The binder, an antibody Fv, covered a patch on an HTH deoR-type domain-containing protein from the Parcubacteria group. The patch spanned helical surface and the neighbouring loops and strands, mixing leucines and a tyrosine with many charged side chains. All structures here were computed, and every statement about binding is a prediction drawn from a modelled interface, with nothing measured.

Target sequence: MKANAAKQNRKQKKLEKILGLLNTKGKITNDEVEKLLHVSDATATRYLSALEKEGRIRQVGKTGAGVVYTKV

Starting design: VH: QVQLEQSGAEVKKPGSSVKVSCKASGPSLSDLVISWVRQAPGQGLEWMGRIRVEDGEANYAQKFQGRVTFTADKSTATSYMELRSLKSEDTAVYYCARIYIPGLVYYFDVWGLGTTVTVSS VL: DIVMTQSPLSLPVIPGEPASISCRSSQSLLSFFGYTYLDWYLQKPGQSPQLLIYLVSKRFSGVPDRFSGSGSGTDFTLTISRVEAEDVGVYYCLQSLNEIRFTFGGGTKLEIK

Here is the predicted structure of the unmutated complex.
């Protein structure tokens, strides 16, 4: 109820920050998301994976070193 | 404010191709993303795919994969839709529409007037 | 692809009466973002489609407040509280869960009796 709505709102704001940074830079990395949001590598990866699964960003380059994300 | 101008009606024979243009004009045309949607006579709307004009990145609905190609000219803010190997079933009005993307939300806020393509022998 | 099913196909109404149009999706339209990506468009006779409602229930600029949207998950409804003659046309729902893959419903034709 209220707790779920507040949690979703905070997540939405974080995801909007990622998209905002991407609009500014054109490409972003996992490390940049970690810095932007002050979150763990695992959390940054989860957010980026969700954005990719739902068609907002795509991965460019191979997994690991050299991986960046761009807008679709 | 933003307007989408489409090329004129086309009459084509089966087996040929058609290329429809969609030129955007107005303020703030950065990051222009155009969808193509068609409507056969008496039928519903059918999404064909979309293209980002800045870099030409395109995505197609599965039904049209392999038969349609989207291209774009960033300098004129124009998108093109080419449909090949035309059949009578491709007779339709072809619309372009802008996808507006304010953050996490997006929708088709501006539509062209449509281009009638008639395929007949 | 996500299949969108609308009902009824045709809806004759008397001016001043309410109308409801149903849209059902083959899977949930609730995104990881917490939004539900279901939109409504109207195509008046001889015109291009125009946006009415986005994110289930949000009215687009200039849309009269007699139009409202509701629903969640896979079941959605567009309601017109008091139908006017200018409301005739074909109503389409659209799923926009994935920015690179959209699907329209089959349409509902609203007619004045």
């Amino acid at each position: 109820m209220k707790a779920n709505a507040a949690k979703q709102n905070r997540k939405q704001k974080k995801l909007e920050k990622i998209l905002g940074l991407l609009n500014t830079k054109g490409k972003i990395t996992n490390d940049e998301v970690e810095k932007l949001l002050h979150v763990s590598d695992a959390t940054a990866t989860r957010y980026l994976s969700a954005l990719e699964k739902e068609g907002r960003i795509r991965q460019v380059g191979k997994t690991g070193a050299g991986v960046v994300y761009t807008k679709v | 404010q933003v307007q989408l101008e489409q090329s004129g009606a086309e009459v084509k024979k089966p087996g040929s191709s058609v290329k429809v243009s969609c030129k955007a004009s107005g303020p703030s045309l950065s990051d222009l993303v155009i969808s193509w949607v068609r409507q056969a006579p008496g039928q519903g709307l059918e999404w064909m795919g979309r293209i980002r004009v800045e870099d030409g990145e395109a995505n197609y609905a599965q039904k049209f994969q392999g038969r349609v190609t989207f291209t774009a000219d960033k300098s004129t803010a124009t998108s093109y839709m080419e449909l090949r190997s035309l059949k009578s079933e491709d007779t339709a009005v072809y619309y372009c529409a802008r996808i507006y993307i304010p953050g996490l939300v997006y929708y088709f806020d501006v539509w062209g007037l449509g281009t009638t393509v008639t395929v007949s022998s | 692809d996500i299949v969108m099913t609308q009902s009824p196909l045709s809806l004759p109404v008397i001016p001043g009466e309410p109308a409801s149009i149903s849209c059902r999706s083959s899977q949930s339209l609730l995104s990881f973002f917490g939004y539900t990506y279901l939109d409504w468009y109207l195509q008046k006779p001889g015109q291009s489609p125009q946006l009415l409602i986005y994110l289930v229930s949000k009215r687009f600029s200039g849309v009269p407040d007699r139009f409202s949207g509701s629903g969640s998950g896979t079941d959605f409804t567009l309601t017109i509280s008091r139908v006017e003659a200018e409301d005739v046309g074909v109503y389409y729902c659209l799923q926009s869960l994935n920015e690179i893959r959209f699907t329209f419903g089959g349409g509902t034709k609203l007619e004045i009796k």

Residues are numbered sequentially along each chain, with no antibody numbering scheme. At the start, the light-chain CDR-L1 loop lay against the target's helices, while CDR-L3 reached target E54, R56 and V72. Heavy-chain L104 rested on target Q12, L15, E16 and L19, and CDR-H2 met target R58, K71 and V72. Each variant was made from the working design, the best so far, and compared with it.

The first edit was light-chain G34P, in CDR-L1, where glycine only grazed target Q8 and Q12. The modelled interface was about as good as before, so glycine stayed. Proline packed against both glutamines, and light-chain F32 added contact with target E54. The loop apparently tolerated a rigid ring here without profiting from the extra contact.

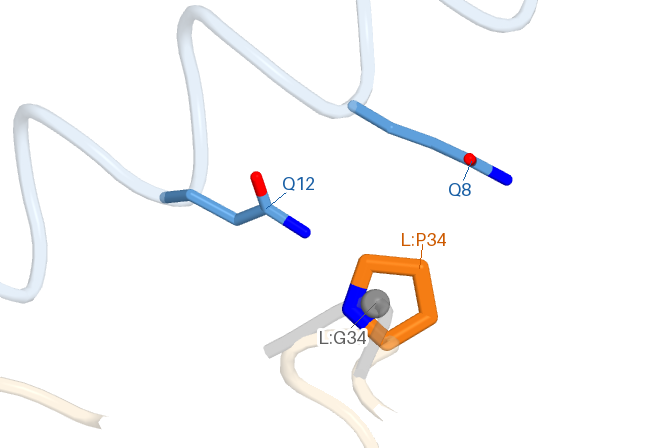
Light-chain G34P beside target Q8 and Q12, with the old side chain in gray, the new one in orange and target residues in blue. Dashes in these pictures mark polar contacts in a single prediction; the discussion ignores those that don't recur across predictions.

Heavy-chain R50L replaced a CDR-H2 arginine that hydrogen-bonded to the backbone of target V72. This variant was expected to be a weaker binder and was dropped. The model could not place it reliably on the target. Leucine is shorter and has no side-chain donor, so the loss of reach or polarity may have mattered.

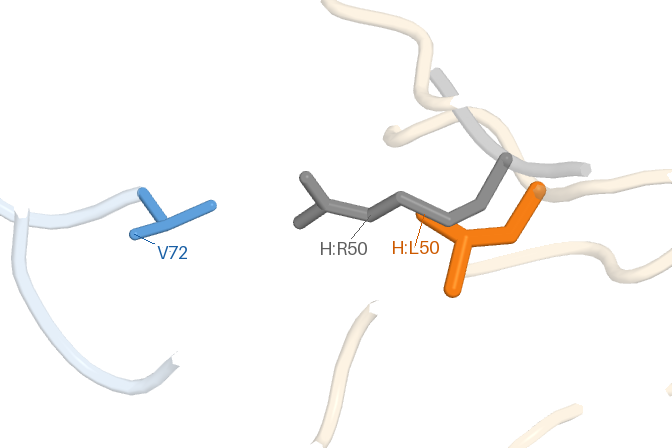
Heavy-chain R50L, shown with target V72.

Light-chain S31N altered a CDR-L1 serine that made only glancing contact with target E54. By the model, the variant was less likely to bind, and serine was kept. No dependable pose emerged. Asparagine preserves polarity but adds bulk, which hinted that space was limited.

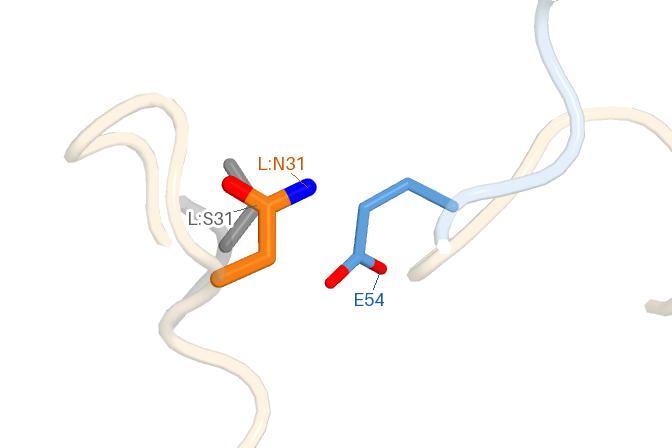
Light-chain S31N, shown with target E54.

Light-chain S31Q put a longer amide at the same spot on the edge of target E54. The modelled interface deteriorated, and the edit was discarded. The binder's placement was again uncertain, and glutamine's added flexibility apparently did not make up for its size.

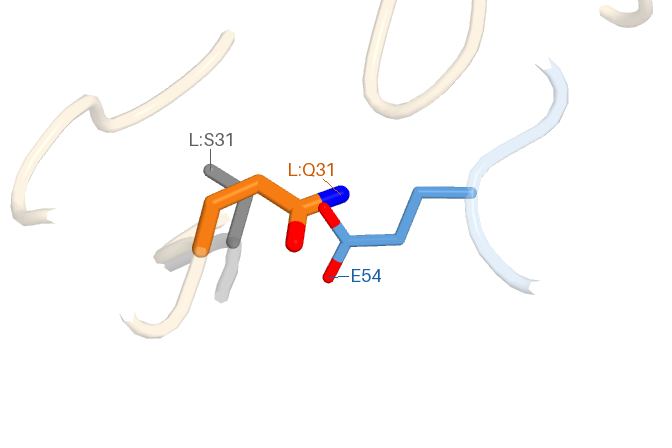
Light-chain S31Q near target E54, with the variant laid onto the earlier design's pose.

In CDR-L3, light-chain I100T exchanged an isoleucine that lay against target V72. The variant was expected to be a stronger binder and became the working design. Threonine kept the V72 contact and also met target G55. Nearby, light-chain N98 gained a hydrogen bond to the backbone of target K53, and light-chain E99 formed a backbone-to-backbone hydrogen bond with target E54. The smaller, still branched side chain may have let the loop settle closer.

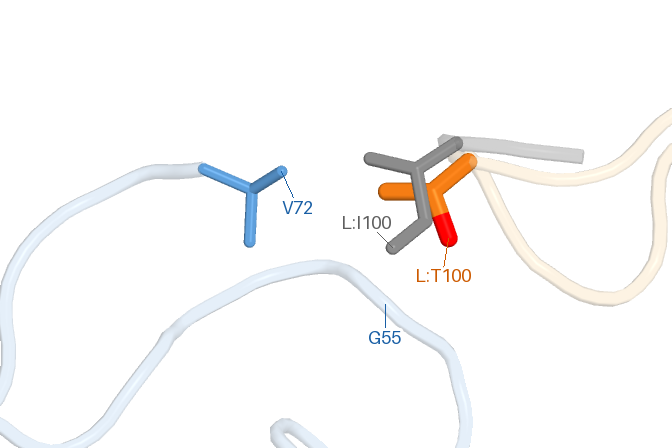
Light-chain I100T, shown with target G55 and V72.

Light-chain F32Y added a hydroxyl to a CDR-L1 ring that sat against target K11, R46, Y47 and A50, at a position whose backbone hydrogen-bonded to target K11 and E54. The variant was about as likely to bind, by the model, and phenylalanine remained. Tyrosine kept those backbone bonds and hydrogen-bonded to R46, but packed only against Y47 and A50. Elsewhere, heavy-chain D55 replaced heavy-chain E57 in a salt bridge with target R58, and light-chain E99 lost its salt bridge with target R56. The gains and losses seemed to cancel.

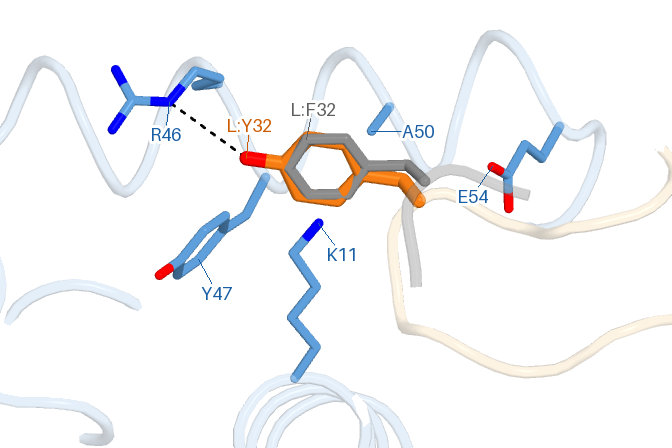
Light-chain F32Y among target K11, R46, Y47, A50 and E54.

Light-chain S31K placed a positive charge where serine brushed target E54. The modelled interface deteriorated sharply, and lysine was rejected. A salt bridge to the glutamate might have seemed plausible, but the model found no convincing arrangement of the complex. As with the amides, size may have been the obstacle.

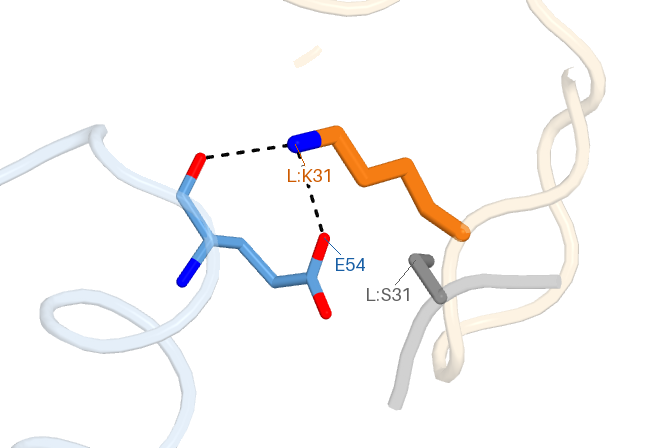
Light-chain S31K, shown with target E54.

With light-chain S31Y, an aromatic ring replaced that serine at the fringe of target E54. This variant was expected to be a much weaker binder and was set aside. Its pose was unresolved. Tyrosine retains a hydroxyl but holds it far from the backbone, so it probably could not stand in for serine.

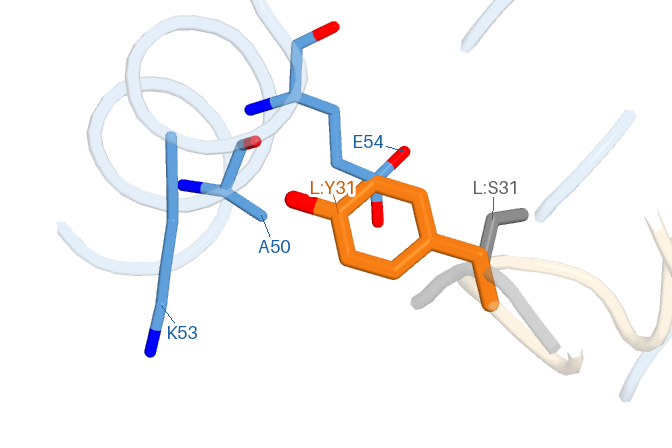
Light-chain S31Y near target A50, K53 and E54, with the variant laid onto the earlier design's pose.

Light-chain S31D introduced a short acidic side chain in place of the serine's faint contact with target E54. The model made it far less likely to bind, so serine stayed. There was no trustworthy pose to inspect. Repulsion from E54 could have contributed, but neutral and positive replacements had also fared poorly. Their common feature was being larger than serine, suggesting a cramped site or a loop shape that depended on it.

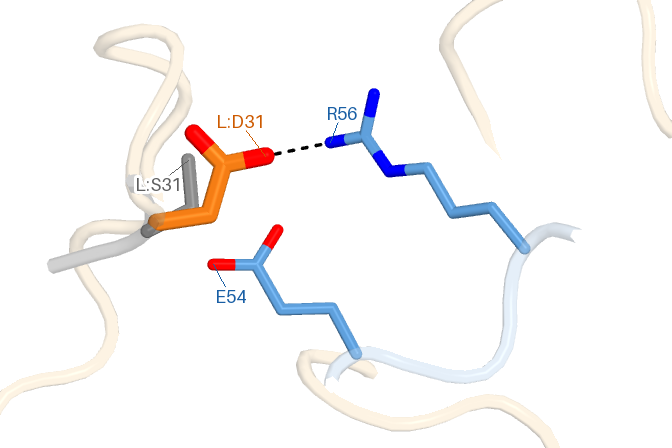
Light-chain S31D, shown with target E54 and R56.

Light-chain T100R changed the threonine that rested on target G55 and V72. The modelled interface neither improved nor deteriorated appreciably, and threonine was retained. Arginine made no lasting contact with the target. Heavy-chain R52 lost its bond to the V72 backbone and heavy-chain E57 its salt bridge with target R58, while light-chain G34 gained a backbone hydrogen bond to target Q12. Direct contact from position 100 thus seemed dispensable, and the earlier gain may have owed more to removing isoleucine.

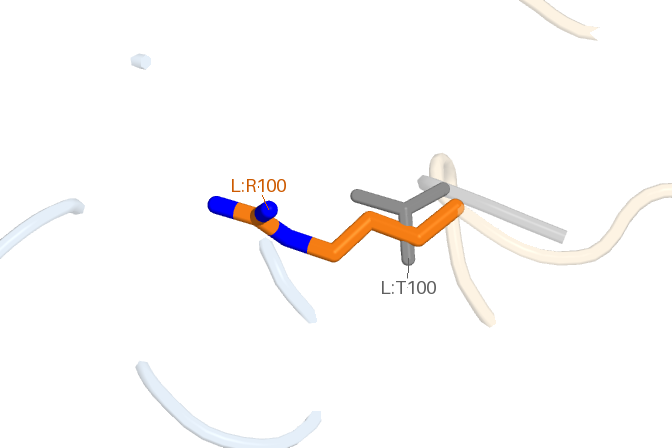
Light-chain T100R, with the old binder laid onto the new pose and no target residue close enough to be drawn.

Light-chain L97Q made a CDR-L3 position polar, replacing a leucine that scarcely reached target E54. The variant was expected to be a weaker binder and was not kept. Glutamine was just as peripheral, but other contacts shifted. Light-chain E99 lost its backbone bond with E54 and light-chain F32 its packing against target K11, although light-chain Y35 gained contact with target L15. Leucine may have supported the loops from within the antibody.

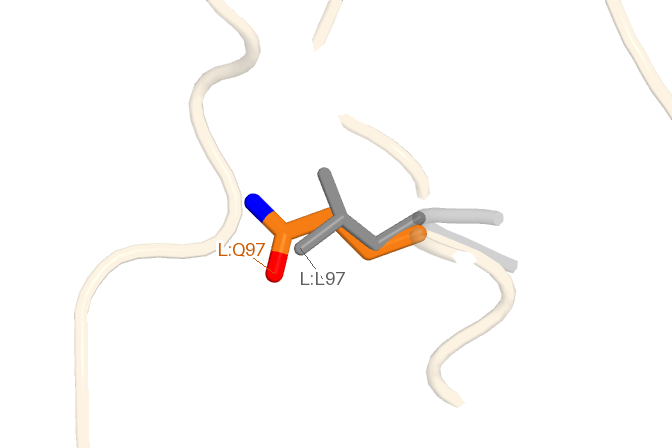
Light-chain L97Q, with no target residue close enough to be drawn.

Light-chain F33V shrank a CDR-L1 residue that lay against target K11, L15, Y47 and L51 and hydrogen-bonded through its backbone to target Q12. The modelled interface improved, and this became the working design, carrying I100T with it. Valine kept the Q12 bond but packed only against L15, while light-chain S31 gained a hydrogen bond to target E54. The ring had touched more of the target, yet it may have held the loop away from a better polar fit.

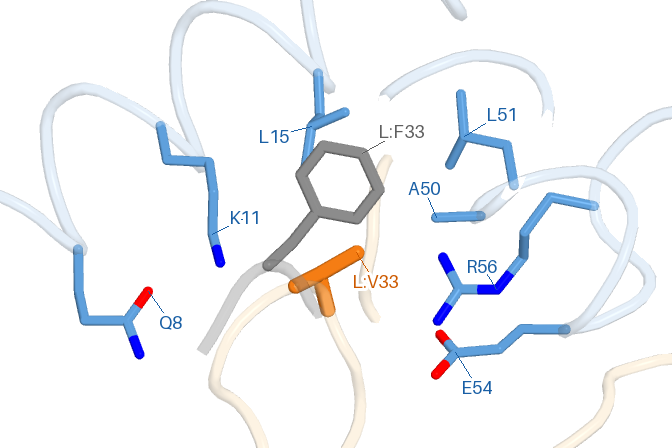
Light-chain F33V, shown with target Q8, K11, L15, A50, L51, E54 and R56.

Light-chain Y35F removed the hydroxyl from a CDR-L1 tyrosine that leaned on target Q12. The variant was expected to bind about equally well, and tyrosine stayed. Phenylalanine made the same contact, suggesting that the ring did the work.

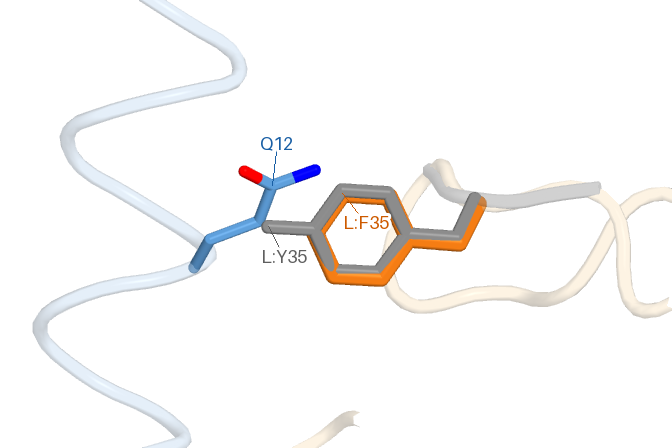
Light-chain Y35F, shown with target Q12.

Light-chain N98Y enlarged the CDR-L3 asparagine that hydrogen-bonded to the backbone of target K53 and lay against target E54. By the model, binding became far less likely, and the edit was abandoned. Tyrosine still contacted E54 but lost the K53 bond, and heavy-chain R50 lost its hold on target V72. New contacts from light-chain S96 and Y37 to target R56 did not compensate. The bulky ring probably shifted the binder where a compact amide had fitted the target's backbone.

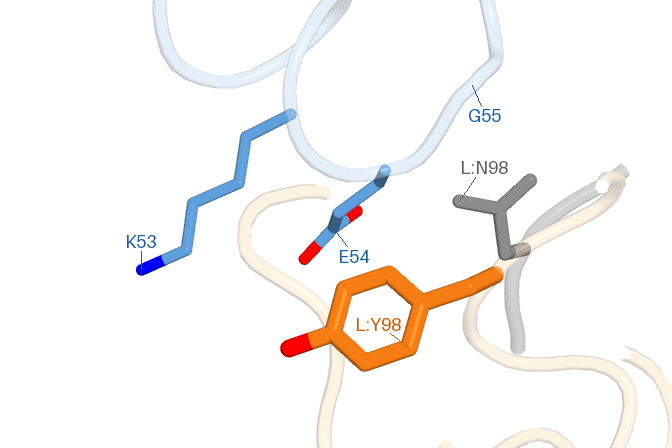
Light-chain N98Y, shown with target K53, E54 and G55.

Light-chain E99R reversed a charge in CDR-L3. The glutamate had formed a salt bridge with target R56 in the starting design, but in the working design it made only the backbone-to-backbone bond with target E54. The variant was expected to be a much stronger binder and became the working design. Arginine preserved that bond and added a hydrogen bond to the backbone of target V72, while light-chain V33 and Y37 closed onto R56. Heavy-chain R50 and R52 lost bonds to the backbone of V72 and K71 respectively, and heavy-chain Y106 left R56. Arginine's length and donor groups probably let it take over the V72 anchor, which glutamate could not do.

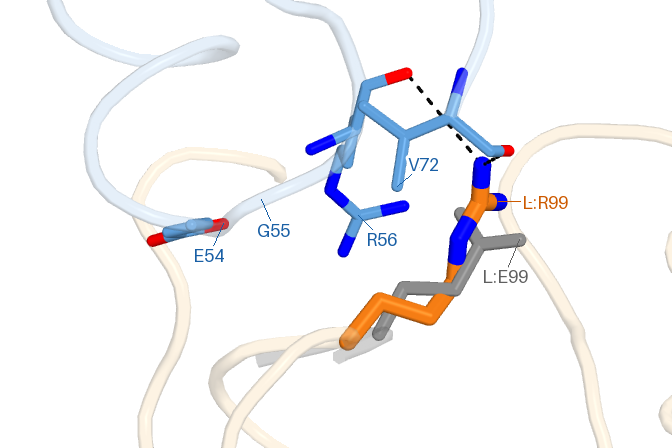
Light-chain E99R, shown with target E54, G55, R56 and V72.

That variant was the best overall. It combined light-chain I100T, F33V and E99R, had a confidently modelled interface, and was expected to be a much stronger binder than the starting design.

Final design: VH: QVQLEQSGAEVKKPGSSVKVSCKASGPSLSDLVISWVRQAPGQGLEWMGRIRVEDGEANYAQKFQGRVTFTADKSTATSYMELRSLKSEDTAVYYCARIYIPGLVYYFDVWGLGTTVTVSS VL: DIVMTQSPLSLPVIPGEPASISCRSSQSLLSFVGYTYLDWYLQKPGQSPQLLIYLVSKRFSGVPDRFSGSGSGTDFTLTISRVEAEDVGVYYCLQSLNRTRFTFGGGTKLEIK

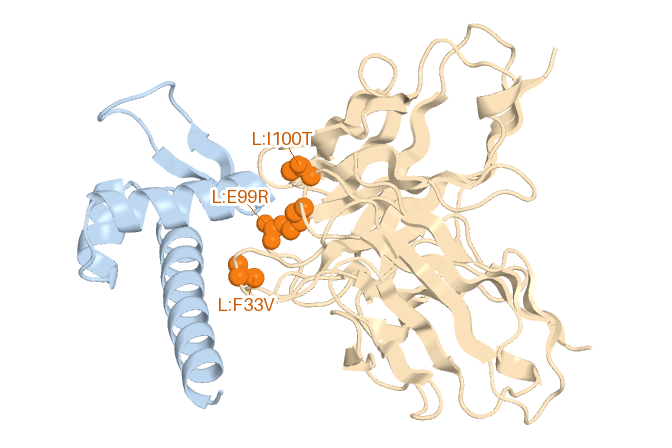
The whole final complex, with the target in pale blue, the binder in pale orange and the side chains that differ from the start as orange spheres.

For this target, the predictions favored a close fit by the light-chain loops. In CDR-L1, that meant serine at 31 to hydrogen-bond with target E54 and R56, an aromatic ring at 32 against target Y47 and A50, and a compact hydrophobic side chain at 33 against target L15. Either ring served at light-chain 35, and light-chain Y37 helped enclose R56. In CDR-L3, they favored leucine at 97, asparagine at 98 and arginine at 99, the latter two bonding to the target's backbone at K53, E54 and V72. Threonine or arginine was preferred to isoleucine at light-chain 100.

On the heavy chain, the predictions favored keeping R50 beside target V72. Heavy-chain L104 against target Q12 and E16, and the salt bridges from heavy-chain D31 to target K71 and heavy-chain E57 to target R58, also carried the final modelled interface, though none was tested by an edit. The changes to avoid, by the model, were enlarging light-chain S31, making light-chain L97 polar, putting a bulky ring at light-chain 98 and replacing heavy-chain R50 with leucine.